Scientist: The target is the tyrosine recombinase XerC from Bacteroides clarus: MQTNLKLLFYLKRTEVKQDGTCPLMGRITIGKTVAQFSAKLTVPLFLWDARAGKLSGKSKQAVEINQALDRINVSIHSHYLQIMGLKGRITATEVKNAFQGIASAQETLVNYFARHNEEFGKRVGINREASTAEQYNISLNHLIRFIGKKYKVSDIPFSKLDLSFIESFDFYLRVELQRMPQTILGIVRHVRKMIKLAIGEGIITCDPFEGYTPVMERKVYVCVQSIIREISNIKSYVIYLKIN

The starting design is a nanobody: EVQLLESGGGEVQPGGSLRLSCAASGFLFFVYAMSWYRQAPGKQREWVSTIAVLDITYYAESVKGRFTISRDNAKNTLYLQMSSLRAEDTAVYYCAKAEERLVGGLLEESDFKYWGQGTLVTVKP

Backbone model:
């Protein structure tokens, strides 16, 4: 076992309010990595027990806030265990991002694609064409809209990709957006480019879209190593977005 | 690199309208949450409105129904349409860009690392 998760709650003492309350922060430590986040709680300064990392006393306010801290602690540990089980190592930032509903605890398709497009855009006028950068960005926008419509989230992990995903995306472009076949092929080609790059970087080991044939009527093959990621992570992310 | 330039501020009578713009450059605009904040003289900076990925919008209670946040991704421009302006709306208005990509929900002020220089809105009594 590499490193233990350590979670510390502390007061943001630089922002003490006139009524004697103070914003509460959390700090995640995993090995040499550290990440800080807002607990989104404001607590009475005089009740804060820094050694215990919670409010003192048995008042209704103290009990409710301490229960909220316990829920945050359970959530942080749950995300830590899930990421450790999949990757075998993690950073504090990855756990923080998973807790906040940011899909960056593992490599995700849209974030990878967006990073690619930003790097590509920096080379426009040097060794890349502006029209090519625009086409990548158009494809990315379609992908974001599709994921938002079908899955109600802004991104999807590479580990959740399968043949059904790309076939549903093709259907979305062809039937719902009524794009021409040549346009669909170009958009899908950009998504497949991201898969090829991700394989080359070791992010994934097989092509989850193997057997996909948009207009050439080829037999469909299913990638055996398709995603096993539990649905609970997606449901938790959606619930977090609704509450906010 | 990242540049945010606000414009559209000025003087207006109570009940009037203004449209603020924020020209953005140096990043892939549509994948980041963008916000408006404001700061009245002698006061703490306060959140006004956020437009998240997928163009989901959020408003502070004090401006809900009077202000509309929007953006034009083709022009890399964030907008704040202000109507029914009041004296308490007098402030310097700031455009802010989230640090992280693909955030679909509300963020705190600390999650916005890049800020414009601001544009002054004055509502005369």
């Amino acid at each position: 076992m590499q490193t233990n998760l350590k979670l510390l709650f502390y007061l943001k003492r630089t922002e003490v309010k006139q009524d004697g309350t103070c914003p509460l922060m959390g700090r995640i430590t995993i090995g040499k990595t550290v990440a800080q986040f807002s607990a989104k709680l404001t607590v009475p300064l005089f009740l804060w027990d820094a050694r215990a990392g919670k409010l003192s006393g048995k008042s209704k306010q103290a009990v409710e806030i301490n229960q909220a801290l316990d829920r945050i602690n359970v959530s942080i540990h749950s995300h830590y265990l899930q990421i450790m089980g999949l990757k075998g190592r993690i950073t504090a930032t990855e756990v923080k991002n998973a807790f906040q509903g940011i899909a960056s605890a593992q490599e995700t398709l849209v974030n990878y694609f967006a990073r690619h497009n930003e790097e590509f855009g920096k080379r426009v006028g040097i060794n890349r064409e502006a029209s090519t950068a625009e086409q990548y960005n158009i494809s990315l926008n379609h992908l974001i809209r599709f994921i938002g419509k079908k899955y109600k989230v802004s991104d999807i992990p590479f580990s959740k990709l399968d043949l059904s995903f790309i076939e549903s995306f093709d259907f979305y472009l062809r039937v719902e957006l009524q794009r021409m076949p040549q346009t669909i092929l170009g958009i899908v080609r950009h998504v497949r480019k991201m898969i090829k790059l991700a394989i080359g970087e070791g992010i994934i080991t097989c092509d989850p879209f193997e057997g996909y044939t948009p207009v050439m009527e080829r037999k469909v093959y299913v990638c055996v190593q398709s995603i096993i990621r539990e649905i609970s992570n997606i449901k938790s992310y959606v619930i977090y977005l609704k509450i906010n | 690199e990242v540049q945010l330039l606000e414009s559209g501020g000025g003087e207006v009578q109570p009940g009037g309208s203004l449209r603020l713009s924020c020209a953005a450059s140096g990043f892939l605009f549509f994948v980041y949450a963008m916000s408006w904040y404001r700061q009245a003289p002698g006061k703490q900076r306060e959140w006004v409105s956020t437009i998240a990925v997928l163009d989901i919008t959020y408003y502070a209670e004090s401006v809900k129904g009077r202000f509309t946040i929007s953006r034009d991704n083709a022009k890399n421009t964030l907008y704040l349409q202000m109507s029914s302006l009041r004296a308490e709306d007098t402030a310097v208005y700031y455009c802010a860009k989230a640090e992280e990509r693909l955030v679909g929900g509300l963020l705190e002020e600390s999650d916005f690392k890049y800020w414009g220089q601001g544009t002054l809105v004055t509502v005369k009594p």

How does it sit on the target?

Colleague: Everything I say about binding, structures and outcomes alike, is computed rather than measured. Numbering is sequential along each chain, with no antibody scheme.

In the binder's CDR1 loop, Phe30 lies against the target's helical residues Asn137, Leu140, Asn141 and Ile144, while binder Tyr32 and the Leu28 backbone hydrogen-bond to target Glu118. Leu54 in CDR2 rests on target Ile144 and Arg145. From CDR3, Arg101 forms a salt bridge with target Glu118, and Leu102 meets target Val110, Asn111 and Asp155.

Scientist: What does Tyr58→Val do in the binder's CDR2?

Colleague: Computed binding stays about level, so the working design keeps tyrosine. Neither side chain holds a steady contact with the target, which may explain the indifference, although the pose shifts and binder Leu54 reaches target Gly148.

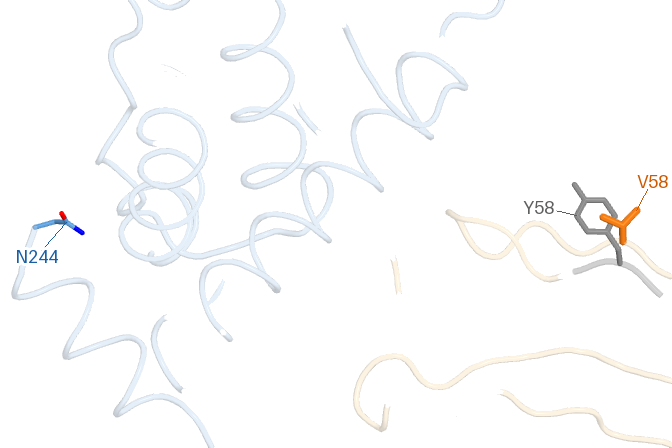
Tyr58→Val with target Asn244, showing the old side chain in gray, the new one in orange and the target in blue. Throughout, dashed lines are the polar contacts of just the one model drawn; only those that persist from model to model count as bonds in the text.

Scientist: And Phe30→Trp in CDR1?

Colleague: The calculation strongly disfavors it, and Phe30 stays. The mutant cannot be placed reliably on the target. The phenyl ring fits against target Leu140 and Ile144 and the nearby asparagines, so I would infer that the larger indole is too bulky there.

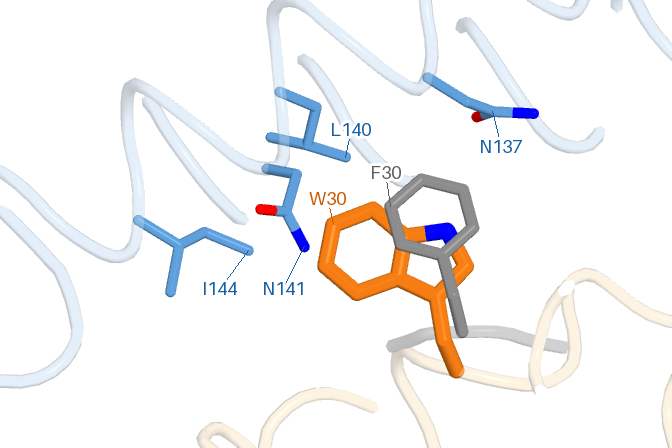
Phe30→Trp beside target Asn137, Leu140, Asn141 and Ile144.

Scientist: What about Glu100→Arg + Gly104→Asp in CDR3?

Colleague: Computed binding goes up, and both mutations enter the working design. Neither old residue had a lasting partner. Now binder Arg100 lies against target Gly101 and Ile102, while Asp104 hydrogen-bonds to target His79 and the backbone of target Ser154, a natural role for a carboxylate. Binder Gly105 also gains a backbone hydrogen bond with target Phe99. This mutant alone cannot divide the credit.

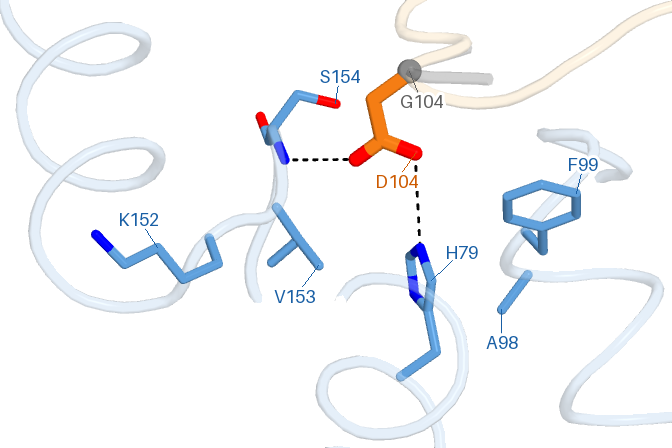
Gly104→Asp near target His79, Phe99 and Ser154, with the old binder laid onto the new pose.

Scientist: How does Leu106→Pro fare, further along that loop?

Colleague: It is predicted to bind more tightly and is carried forward. Proline keeps leucine's contacts with target Ala39, Lys40 and Phe99, giving up Ile72. Elsewhere, binder Leu28 gains target Ala114, Leu54 gains target Val153, and Tyr58 gains target Lys40. Proline restricts the backbone, so it may hold the loop in a suitable shape.

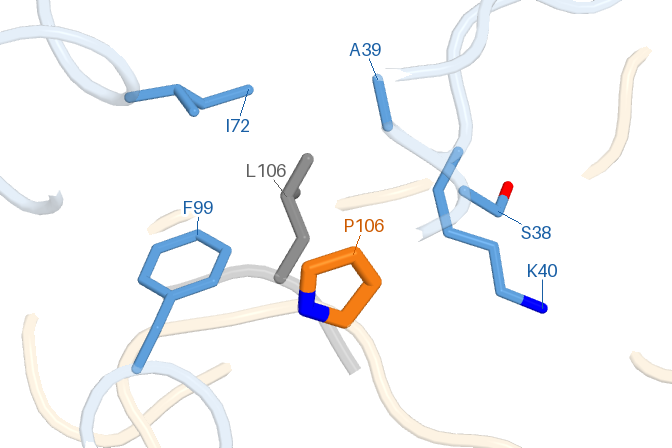
Leu106→Pro with target Ala39, Lys40, Ile72 and Phe99.

Scientist: What happens with Val53→Met + Gly105→Val?

Colleague: That mutant scores far below the working design and is dropped. In CDR2, Val53 only grazed target Ile144 and Ser154, and methionine settles against Ile144. In CDR3, however, Val105 loses glycine's backbone bond to target Phe99. Binder Trp47 and Tyr58 also leave target Lys40. A branched side chain may distort the loop at 105, but either mutation could be responsible.

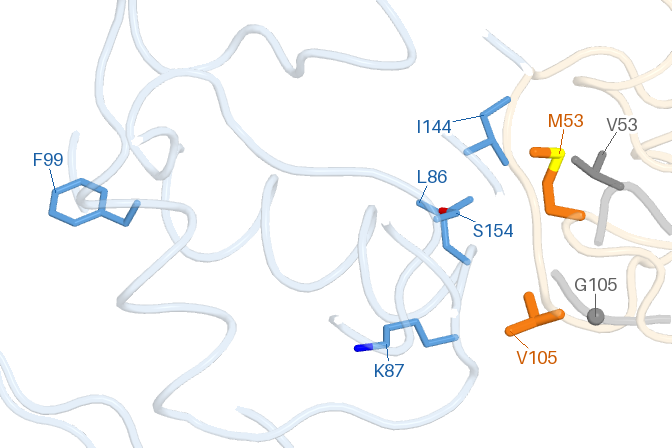
Val53→Met + Gly105→Val with target Phe99, Ile144 and Ser154.

Scientist: And Leu28→Gln + Arg100→Ser?

Colleague: The pair is predicted to be very harmful, so neither is kept. Leu28 touched target Ala114, Glu118 and Asn137. Glutamine hydrogen-bonds to Asn137 but loses Ala114 and the backbone bond to Glu118. The short Ser100 gives up arginine's contact with target Ile102 and its bond to the backbone of target Gln100. Both loops lose contacts, and I cannot separate their effects.

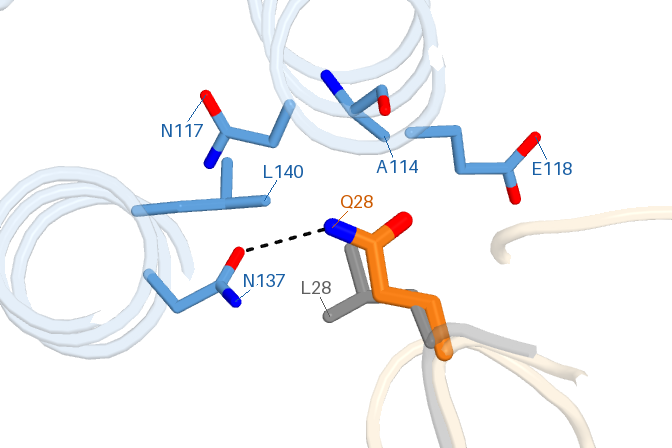
Leu28→Gln near target Ala114, Glu118 and Asn137.

Scientist: What does Asp111→Glu do in CDR3?

Colleague: Computed binding goes down, and aspartate stays. Neither residue engages the target consistently, so direct contacts don't explain it. The effect may be indirect: binder Leu28 slips off target Ala114 and Asn137, and Leu54 trades target Val153 for Arg145.

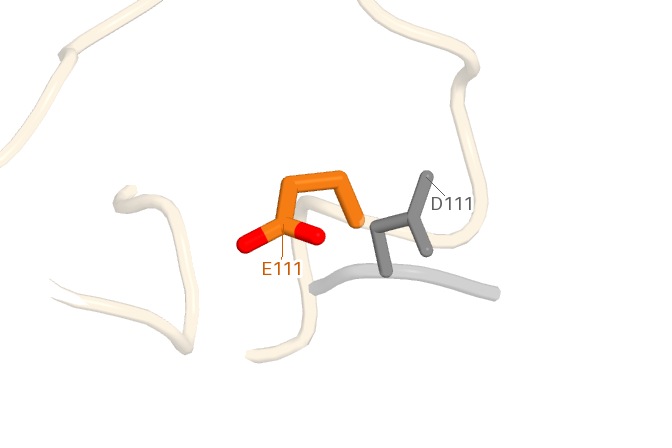
Asp111→Glu, with no target residue close enough to draw.

Scientist: How about Leu54→His in CDR2?

Colleague: It is predicted to bind much more weakly and is set aside. In the working design, leucine covers target Gly148, Val153 and Ser154. Histidine touches target Ile144 and Gly148 and bonds to the Val153 backbone, but binder Val31 loses target Ala114, and Trp47 and Tyr58 lose target Lys40. The new hydrogen bond apparently cannot make up for a polar ring's different fit.

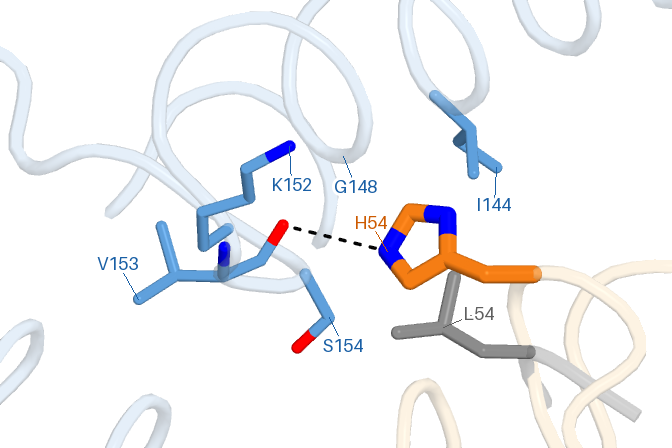
Leu54→His with target Ile144, Gly148, Val153 and Ser154.

Scientist: And Leu54→Asp?

Colleague: This is strongly disfavored by the calculation, so leucine remains. No trustworthy arrangement of the complex emerges. Burying a charge where leucine packed would be costly, and both replacements suggest that this spot prefers a nonpolar side chain.

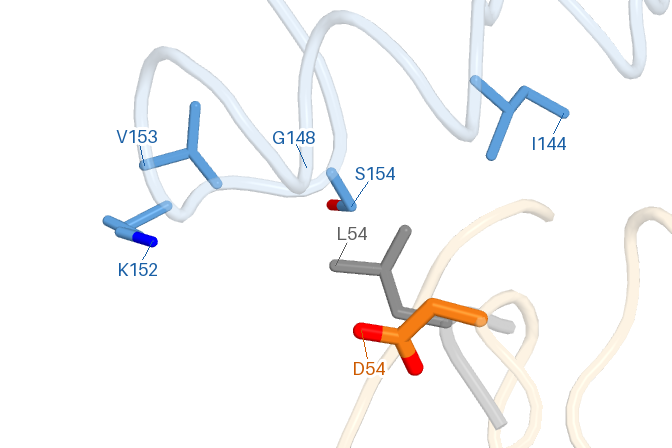
Leu54→Asp with target Gly148, Val153 and Ser154.

Scientist: What does Asp104→Gly do, restoring the starting residue?

Colleague: Computed binding falls sharply, and Asp104 is retained. Aspartate hydrogen-bonds to target His79 and Ser154, shares a backbone bond with Phe99, and nestles against Phe99 and Val153. Glycine maintains none of this. Because binder Arg100 is still present, this mutant isolates a large predicted contribution from Asp104.

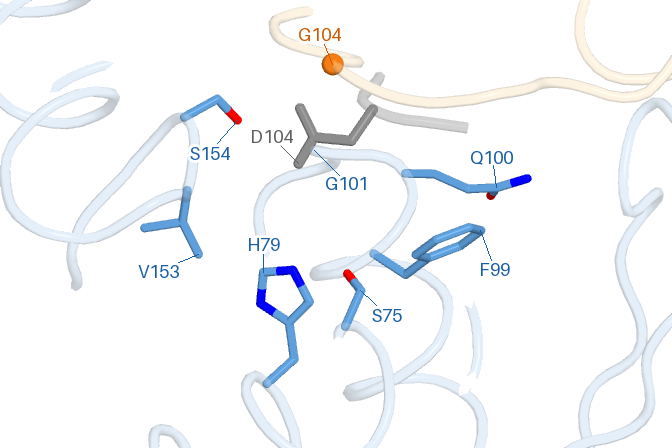
Asp104→Gly among target His79, Phe99, Val153 and Ser154.

Scientist: What about Arg101→Leu in CDR3?

Colleague: It scores far below the working design, which keeps arginine. The mutant's position on the target is uncertain. Arginine sits near the like charge of target Arg115, but it also hydrogen-bonds to target Asn111 and pairs with Glu118. Leucine can do neither, which probably outweighs any relief from repulsion.

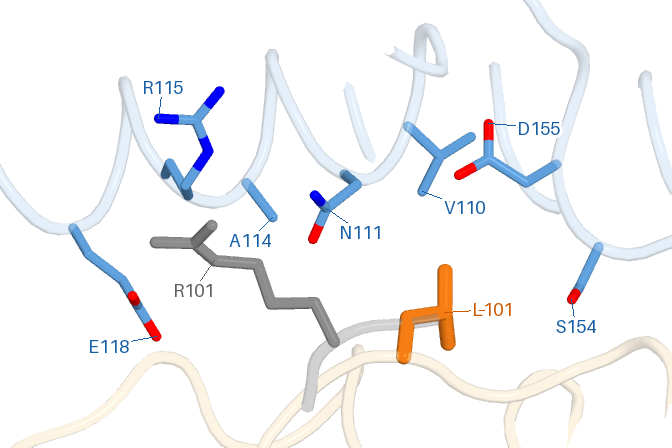
Arg101→Leu near target Asn111, Arg115 and Glu118.

Scientist: And Ala52→Thr in CDR2?

Colleague: The calculation favors it, and Thr52 joins the working design. Neither residue has a steady partner on the target. The backbone of neighboring Val53 gains a hydrogen bond to target Arg145, while binder Leu28 loses its backbone bond to target Glu118. Threonine may adjust the loop's shape, but that exchange doesn't clearly explain the gain.

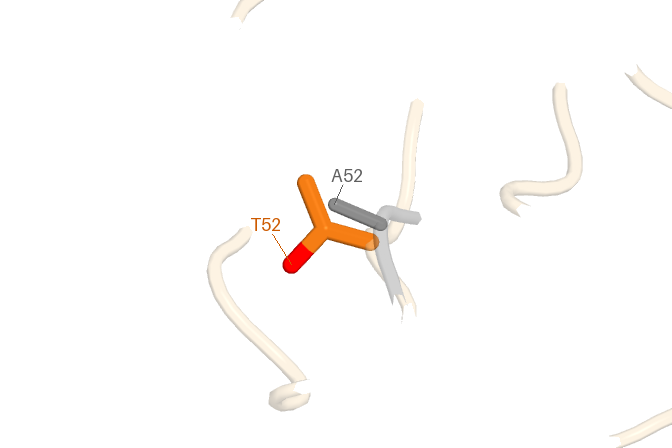
Ala52→Thr, with no target residue near enough to show.

Scientist: How does Arg100→Thr fare?

Colleague: It is predicted to be harmless, with no real gain, so Arg100 stays. Threonine keeps the hydrogen bond to the backbone of target Gly101 but loses target Gln100 and Ile102. Elsewhere, binder Glu61 gains a bond to target Thr42, and Glu108 loses its salt bridge with target Lys40. A long, positive side chain seems unnecessary here.

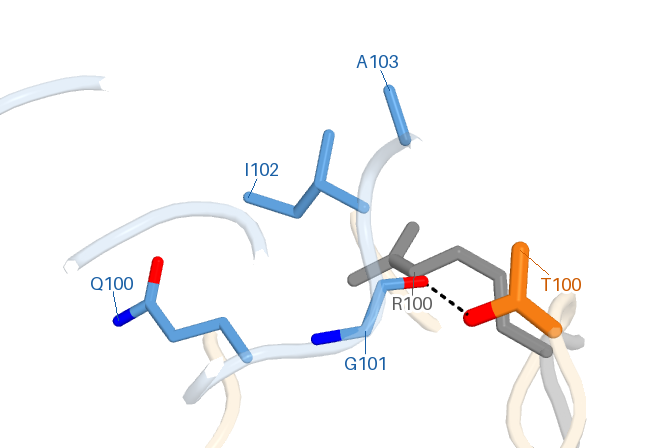
Arg100→Thr beside target Gln100, Gly101 and Ile102.

Scientist: What happens with Arg101→Tyr?

Colleague: Predicted binding is much weaker, and the mutation is left out. Tyrosine lies against target Asn111, Ala114, Arg115 and Glu118, and hydrogen-bonds to Glu118. Yet the salt bridge and the bond to Asn111 are gone, and binder Asp104 loses its packing against target Phe99. A neutral hydrogen bond seems a poor substitute for the charge pair.

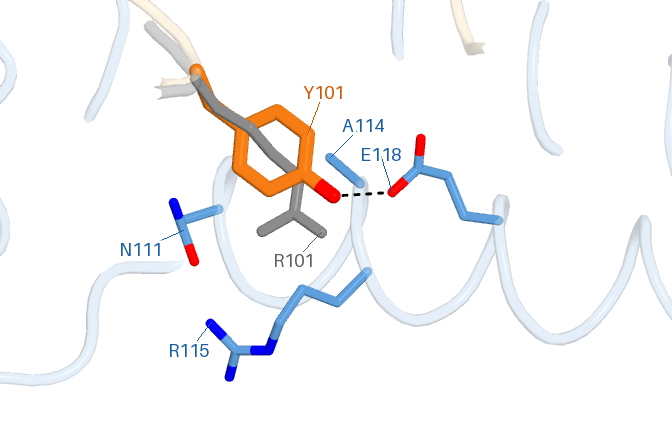
Arg101→Tyr with target Asn111, Ala114, Arg115 and Glu118.

Scientist: And Tyr32→Leu + Arg101→Trp?

Colleague: The calculation heavily disfavors the pair, leaving the working design unchanged. The prediction yields no dependable pose. Both old side chains bonded to target Glu118, so losing them together is a plausible cause, though Tyr32's own share is unknown.

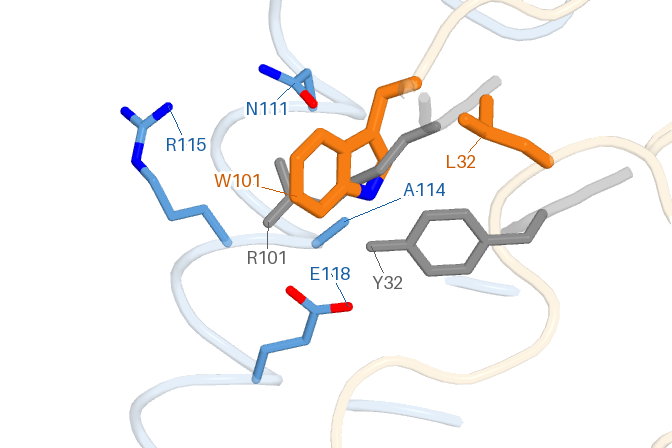
Tyr32→Leu + Arg101→Trp laid onto the earlier design's pose, with target Asn111, Ala114, Arg115 and Glu118.

Scientist: Which design ranks highest overall?

Colleague: The one carrying Ala52→Thr + Glu100→Arg + Gly104→Asp + Leu106→Pro. It scores far above the start, with a confidently predicted interface. Its sequence is: EVQLLESGGGEVQPGGSLRLSCAASGFLFFVYAMSWYRQAPGKQREWVSTITVLDITYYAESVKGRFTISRDNAKNTLYLQMSSLRAEDTAVYYCAKAERRLVDGPLEESDFKYWGQGTLVTVKP

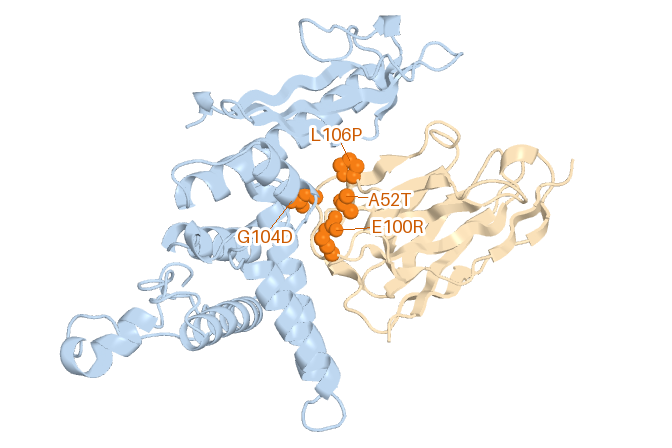
The whole final complex, with the target pale blue, the binder pale orange and side chains that differ from the start as orange spheres.

Scientist: So what does this target want from a binder?

Colleague: The predictions favor two charged anchors in CDR3: Arg101 facing target Asn111 and Glu118, and Asp104 facing target His79 and Ser154. They also favor well-fitted nonpolar side chains, with Phe30 against target Leu140 and Ile144, Leu54 against target Gly148 and Val153, and Pro106 against target Ala39, Lys40 and Phe99. Threonine is preferred to alanine at binder position 52, probably indirectly, and position 100 accepts arginine or threonine.

Binder Leu28, Tyr32, Val53 and Gly105 are sensible to keep, though that evidence comes only from paired mutations. The predictions argue against tryptophan at 30, histidine or aspartate at 54, glycine at 104, glutamate at 111, and trading the charge at 101 for hydrophobic or aromatic bulk.